# Mutating a minibinder against hydroxymethylpyrimidine kinase

Our target was hydroxymethylpyrimidine kinase from Fibrobacteraceae.

Target sequence: MNFALTIAGFDGSAGAGILADVKTMAHFGVFCESVCTALTQQNEDEFVAPGWVIWERIEAQLETLFAKRQFKFVKIGLVEKAKVLQRIVEFVREKSPDAYIVWDPIASASAGFHFMRSAERDEFMPVMKQIDLVTPNLDEFGFLGFEQAASRGKFEFGKDFALLLKGGHSTDDEAVDTLWDRDGKQYKFTSPRIPGNGKHGTGCHLSSAILANLALGHTLPESCQIAKNYLTELLQSGEGRLAKDF

Starting binder sequence: MTLSARGRAERRIDGYELTVRRRGDRVHVFVIRTGEVAQVYPHHEFPLGDYETFVRERLPRELDEALRRELARFVEEASRAFLAEARAARR

The two are predicted to dock like this:
Amino acid sequence: MNFALTIAGFDGSAGAGILADVKTMAHFGVFCESVCTALTQQNEDEFVAPGWVIWERIEAQLETLFAKRQFKFVKIGLVEKAKVLQRIVEFVREKSPDAYIVWDPIASASAGFHFMRSAERDEFMPVMKQIDLVTPNLDEFGFLGFEQAASRGKFEFGKDFALLLKGGHSTDDEAVDTLWDRDGKQYKFTSPRIPGNGKHGTGCHLSSAILANLALGHTLPESCQIAKNYLTELLQSGEGRLAKDF
Amino acid sequence: MTLSARGRAERRIDGYELTVRRRGDRVHVFVIRTGEVAQVYPHHEFPLGDYETFVRERLPRELDEALRRELARFVEEASRAFLAEARAARR
Repeated sequence: MNFALTIAGFDGSAGAGILADVKTMAHFGVFCESVCTALTQQNEDEFVAPGWVIWERIEAQLETLFAKRQFKFVKIGLVEKAKVLQRIVEFVREKSPDAYIVWDPIASASAGFHFMRSAERDEFMPVMKQIDLVTPNLDEFGFLGFEQAASRGKFEFGKDFALLLKGGHSTDDEAVDTLWDRDGKQYKFTSPRIPGNGKHGTGCHLSSAILANLALGHTLPESCQIAKNYLTELLQSGEGRLAKDF
Repeated sequence: MTLSARGRAERRIDGYELTVRRRGDRVHVFVIRTGEVAQVYPHHEFPLGDYETFVRERLPRELDEALRRELARFVEEASRAFLAEARAARR
């Protein structure tokens, strides 16, 4: 059995973070284990504190799980800073050199708390080059500076890693995502835009669904389309800002 | 049509890539319009035994009639092969 791993923050509301990741993987029939990077204080409407876990405790969790098995499918979510991301990626590459690593960059909580600092922007790019897929939303795409790095020859779309831009060309009636795959191909995914206030944690659900479907043997464009369909169903589910993801 | 032992069939036609894949008792249908920026059409899936209903009632409306007919034939061919494999495995 191939095990997936999520390395992300704990969200007690289960709308995002580790719990959303594990539930999404289970929905697709993928066994997913977890490592906690933050003991956050939040619900679907309010973010109080990140509760960062220090590296030594993240490392201890990683060591215990990897002593038992290898992980071929790894998602990284919320991390405090680029140095923590770097240490996680180096650990995973050492223990499972062939792992498919997805990073879901999280610049802010849906409730408005900002995690990423502009002083760290240039520290992320070298780490992302050791990752297989990065899934920013439009704000995170701008913050991480992909276009600027490309113009300076420090990043190449469709080569260095796969990049899924969530949003970007959405209209009132359609949600559009763009994938630059590592083979140089570019893909566009369109779905109906679902009216309302949105759901907490949809980025986590999307990136976890993509990784789950990669683990099931779908291609990256297929996995993105399956995940986008799943997200559309979640956005139509339940009342309020928590999706019916069970 | 190229079939694999793992329940995946692919076909290329006039700027489109069609994929029909079995996973467990479900069939997945993917349609990609190729080009400089490929357009990935909405994903469809259905229970393996329901492929005739899918072909009759649920072909993507976004596709022109000729492509829908090709997709229908492709889905039928692949699904019949998947069913034959499933029946053989139960023996």

All the structures and outcomes here were computed rather than measured, so experiments might tell a different story.

## 1. Binder position 38

The binder carrying A to V at position 38 fell far short of the parent sequence in predicted binding. The binder's A38, on strand 4, had formed backbone hydrogen bonds with target Q186 and K188 while resting against Y187. The mutant could not be placed reliably on the target. Valine branches right beside the backbone, so it may have crowded this strand pairing.

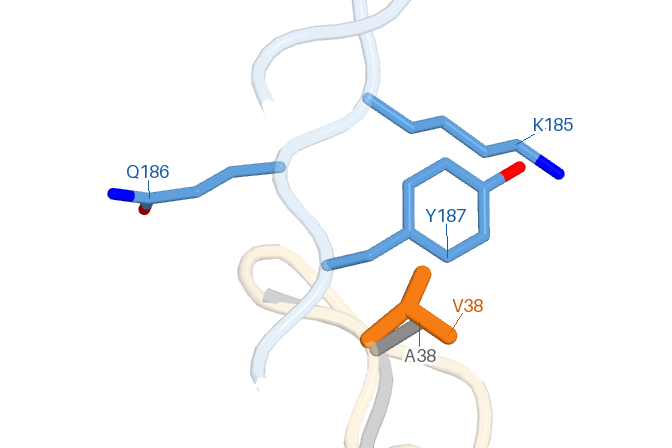
A to V at position 38, with the old side chain in gray, the new one in orange, and target K185, Q186 and Y187 in blue. Dashes in these pictures mark polar contacts in a single prediction; the description keeps to bonds found in a majority of the models.

## 2. Binder position 38

Relative to the parent sequence, A to E at position 38 was predicted to bind about the same. Glutamate kept the backbone pairing and lay along target K185 and Q186 as well as Y187, while binder R21 stopped leaning on target G217. Apparently a longer side chain could fit here, but a negative charge beside K185 brought no net benefit.

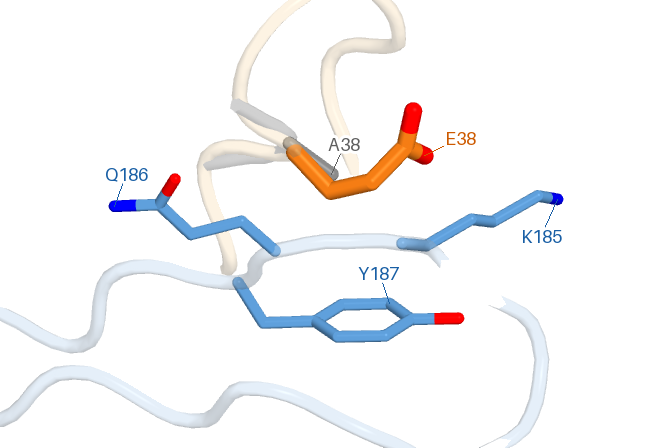
A to E at position 38, beside target K185, Q186 and Y187.

## 3. Binder position 38

Predicted affinity after A to Q at position 38 stood above that of the parent sequence. Glutamine preserved the backbone pairing and touched target K185, Q186 and Y187. Elsewhere, binder R23 gained a hydrogen bond to the backbone of target L216, while binder R21 lost its bonds to that backbone and to target H218.

Glutamate had reached the same neighbors, so the local contacts did not explain why the neutral amide did better. This mutant became the parent sequence.

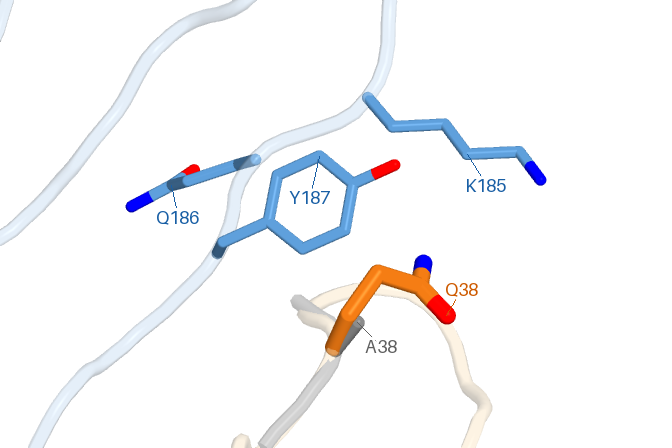
A to Q at position 38, beside target K185, Q186 and Y187.

## 4. Binder position 21

R to V at position 21: a better binder, by prediction. In the current parent, this strand 2 arginine had a salt bridge to target E222, a hydrogen bond to the G217 backbone and contact with H218. Valine only grazed H218 and E222, while binder R23 picked up a bond to the target's G217 backbone.

Why would giving up contacts help? Perhaps valine, which favors strands, steadied the sheet while R23 took over part of the job. The mutation was carried forward alongside Q38.

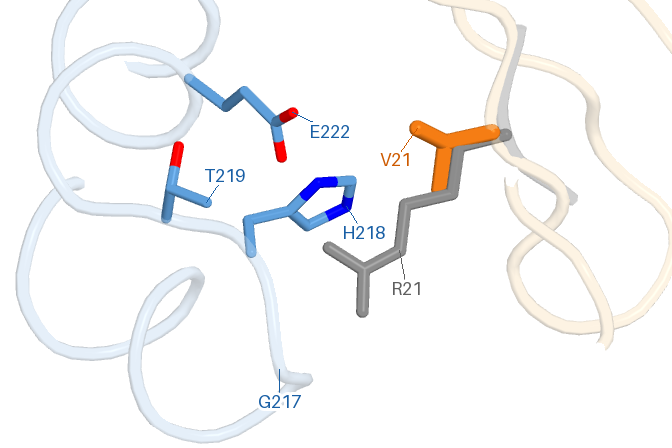
R to V at position 21, with target G217, H218, T219 and E222.

## 5. Binder position 64

My read on D to P at position 64 was probably no real difference in predicted affinity. Neither residue made lasting contact with the target, and this binder loop seemed to tolerate proline's restricted backbone. The parent sequence stayed as it was.

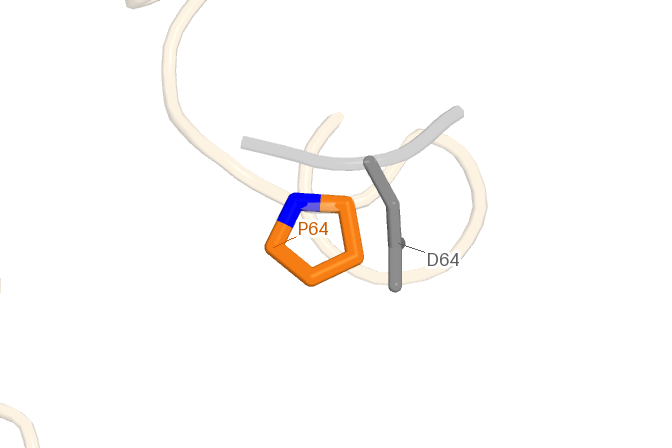
D to P at position 64, with no target residue near enough to draw.

## 6. Binder position 57

E to D at position 57 versus the parent sequence: equivalent in computed binding. This mutation shortened a side chain on helix 1 while keeping its charge. Neither version engaged the target steadily, which probably explained the result, and the mutation was not kept.

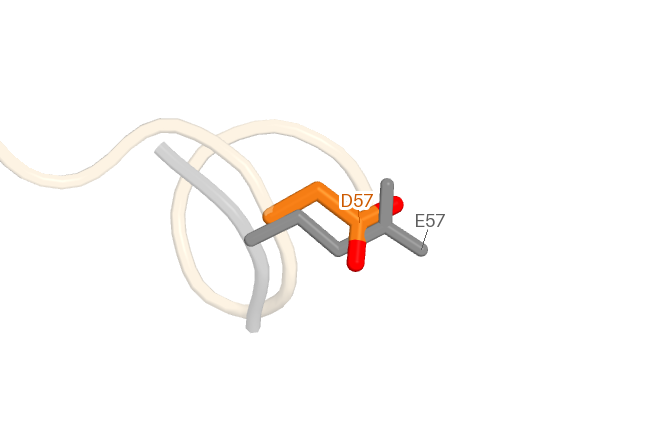
E to D at position 57, with no target residue near enough to draw.

## 7. Binder position 8

The binder carrying R to H at position 8 underperformed the parent sequence in modelled binding. From strand 1, arginine had formed a salt bridge with target E222, which histidine hardly reached. Being shorter and mostly uncharged, histidine was presumably a poor partner for that carboxylate. The binder kept R8.

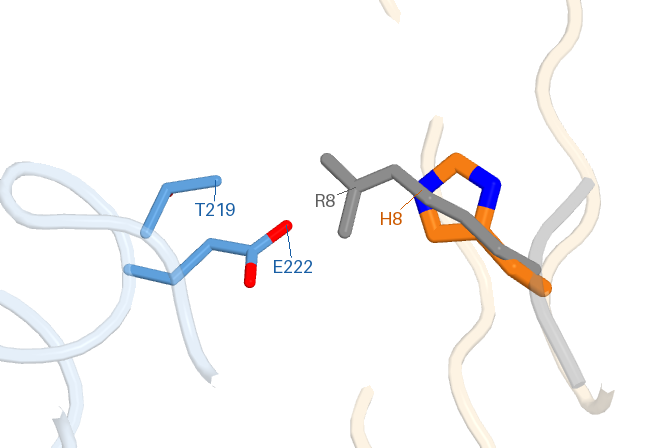
R to H at position 8, with target T219 and E222.

## 8. Binder position 30

Relative to the parent sequence, F to Y at position 30 was expected to bind worse. Both rings, on strand 3, sat against target E222 and I226, and tyrosine added a hydrogen bond to H218. That bond may not have repaid the cost of taking a hydroxyl out of water, so an extra contact was no guarantee of a gain. Phenylalanine stayed.

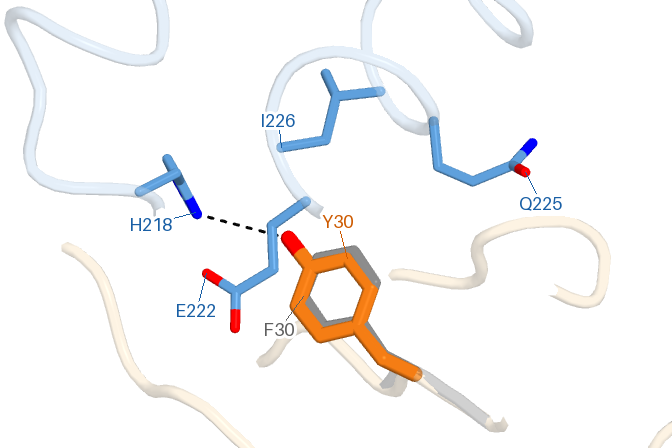
F to Y at position 30, with target H218, E222, Q225 and I226.

## 9. Binder position 28

Computed affinity after H to F at position 28 rose above that of the parent sequence. This strand 3 histidine had rested on target H218, and phenylalanine reached I226 as well. I would infer that a larger, nonpolar ring covered that patch better.

Other contacts shifted too. Binder E17 gained a salt bridge to target K185, and binder R23 traded its bonds to the target's L216 and G217 backbone for a hydrogen bond to N213 and packing against L216. F28 joined V21 and Q38 in the parent sequence.

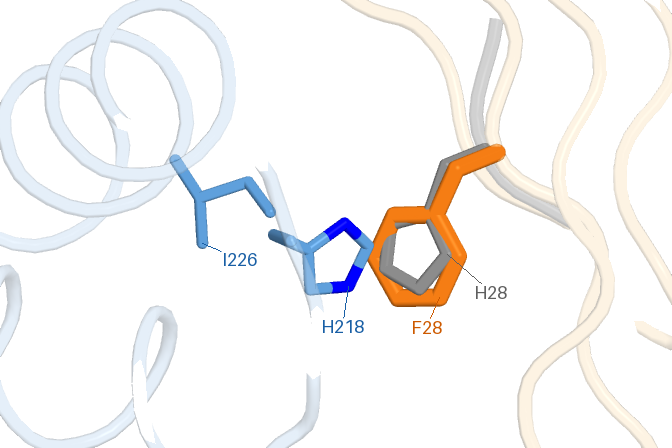
H to F at position 28, with target H218 and I226.

## 10. Binder position 40

V to W at position 40: a worse binder, as modelled. Valine, on strand 4, had nestled against target Y187, F189 and Q225 and paired with the K188 backbone. Tryptophan kept all of that and extended to P221 and E222, while binder H43 gained hydrogen bonds to target N229.

However, binder E17 lost its bridge to target K185, and target H218 lost its hydrogen bond with binder R23 and its contact with binder F30. The bulky ring may have nudged the binder out of its seat. The mutation was dropped.

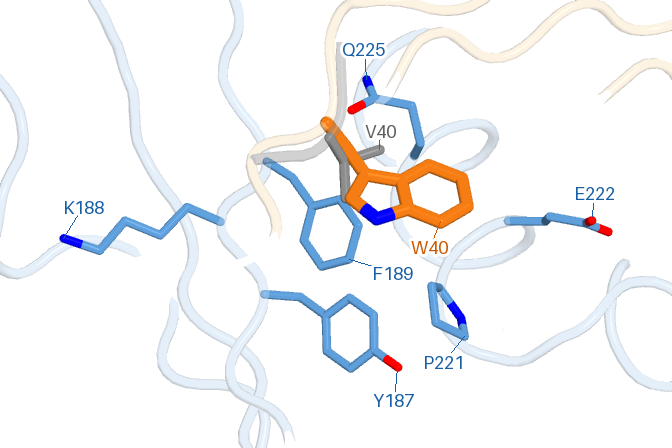
V to W at position 40, with target Y187, K188, F189, P221, E222 and Q225.

## 11. Binder position 23

I read R to A at position 23 as probably no real change in computed affinity. This strand 2 arginine had hydrogen-bonded to target N213 and H218 and lain against L216, whereas alanine held no lasting contact. Binder F30 also slipped off target H218. Meanwhile, binder R6 formed bonds to the backbone of target L216 and G217, which may have compensated. The parent sequence retained R23.

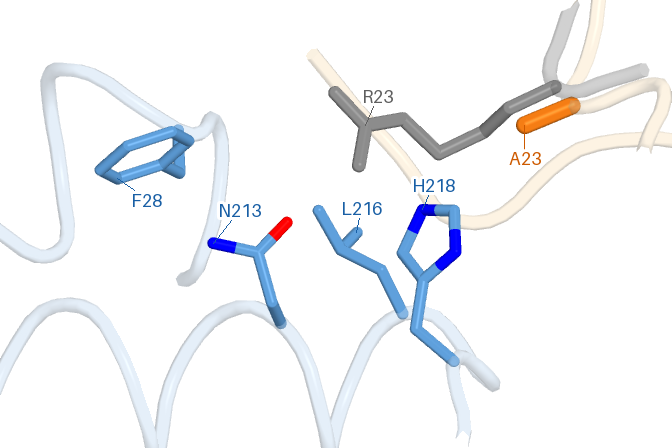
R to A at position 23, with target residues including N213, L216 and H218.

## 12. Binder position 32

I to T at position 32 versus the parent sequence: far weaker in predicted binding. The strand 3 isoleucine had only brushed target Y187, yet with threonine no trustworthy bound arrangement emerged. So light a contact did not explain the loss. Perhaps the larger hydrophobic side chain supported the binder's own structure, and it was retained.

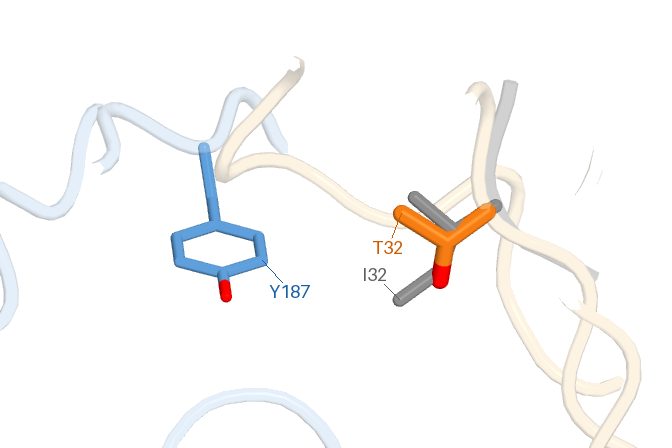
I to T at position 32, with the mutant overlaid on the parent's pose beside target Y187.

## 13. Binder position 30

The binder carrying F to S at position 30 was predicted to trail the parent sequence by a wide margin. Phenylalanine had covered target H218, E222 and I226, while serine scarcely met E222. Binder R23 also rearranged, losing its hydrogen bonds to target N213 and H218. Together with the tyrosine result, this suggested a site suited to a large, wholly nonpolar side chain. F30 remained.

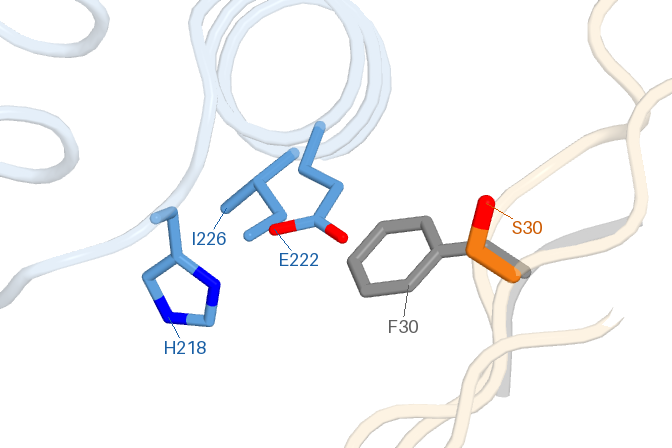
F to S at position 30, with target H218, E222 and I226.

## 14. Binder position 42

Relative to the parent sequence, P to L at position 42 was modelled as binding far worse. This loop proline had only skimmed target Q225. Leucine made no stable contact, and binder F30 lost target H218, although binder V37 gained target Y187. Proline's rigidity may have shaped the loop between strands 4 and 5, both of which met the target. The mutation was discarded.

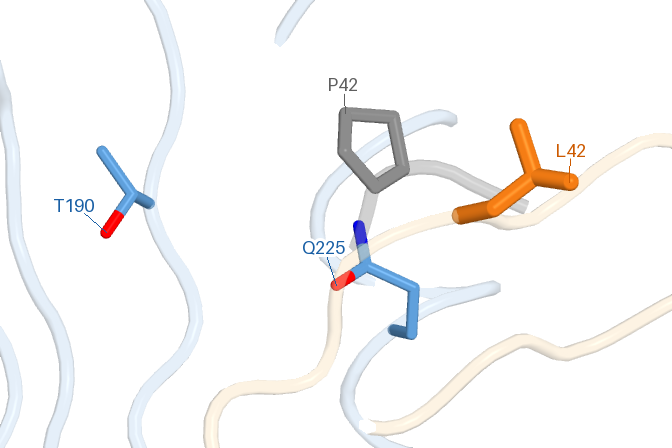
P to L at position 42, with target T190 and Q225.

## 15. Binder position 8

Predicted affinity after R to V at position 8 lay far below that of the parent sequence. Valine lost the salt bridge to target E222 and made no steady contact in its place, and binder E17's bridge to target K185 also disappeared. As with histidine, the likely lesson was that this position needed both reach and positive charge. Arginine stayed.

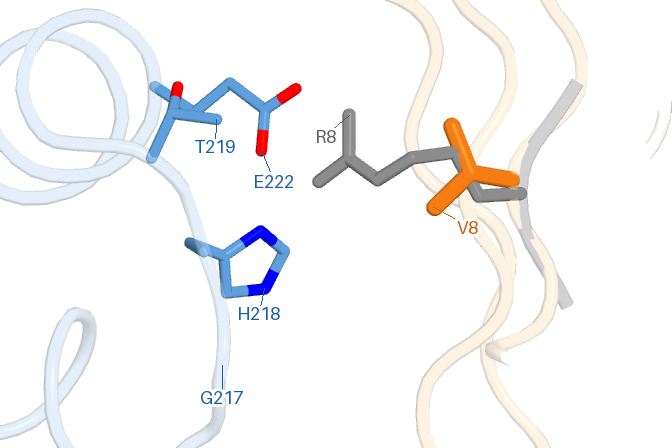
R to V at position 8, with target G217, H218, T219 and E222.

## 16. Binder position 41

Y to T at position 41: a much worse binder, by prediction. Both loop residues made only glancing contact with target Q225, which offered no explanation. Farther away, binder E17 lost its bridge to target K185, and binder R23 its hydrogen bonds to target N213 and H218. The aromatic ring might have braced the binding face indirectly, and it was kept.

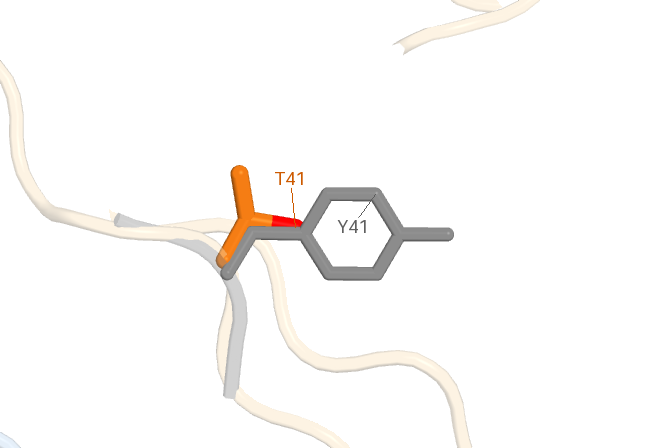
Y to T at position 41, with no target residue near enough to draw.

## 17. Binder position 39

My take on Q to H at position 39 was probably no real difference in expected affinity. Glutamine, on strand 4, had lightly touched target K188 and T190, and histidine just brushed K188. Side chains alternate along a strand, so this one probably pointed away from the surface used by binder Q38 and V40. The mutation was not adopted.

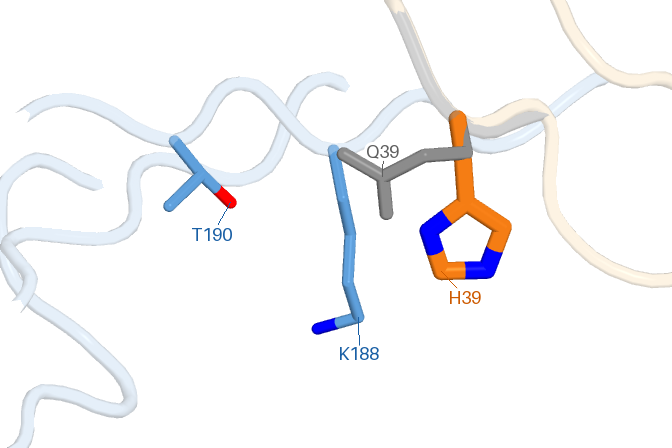
Q to H at position 39, with target K188 and T190.

## What this target wanted from a binder

The best design was mutant 9, which combined A to Q at position 38, R to V at position 21 and H to F at position 28. Its predicted binding was far better than the starting binder's, with a confidently modelled interface.

Final binder sequence: MTLSARGRAERRIDGYELTVVRRGDRVFVFVIRTGEVQQVYPHHEFPLGDYETFVRERLPRELDEALRRELARFVEEASRAFLAEARAARR

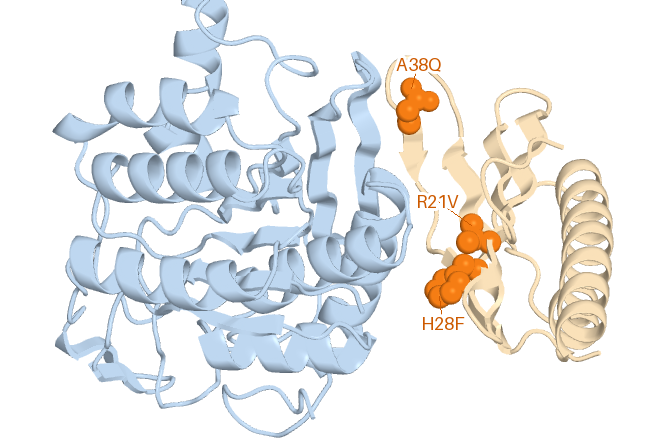
The whole final complex, with the target in pale blue, the binder in pale orange and the side chains that differ from the start as orange spheres.

The predictions favored a binder strand paired with the backbone of target Q186 and K188, carrying glutamine at position 38 and a compact valine at 40. Against target H218 and I226, they favored phenylalanines at binder positions 28 and 30, and for target E222, a long, positive arginine at 8. Valine was preferred to arginine at binder position 21, while R23 was replaceable despite its contacts.

The predictions argued against valine at binder position 38, tryptophan's bulk at 40, hydroxyl-bearing replacements at 30 and shorter, uncharged residues at 8. They also favored preserving the binder's I32, Y41 and P42, which hardly touched the target but may have held the binding face in shape.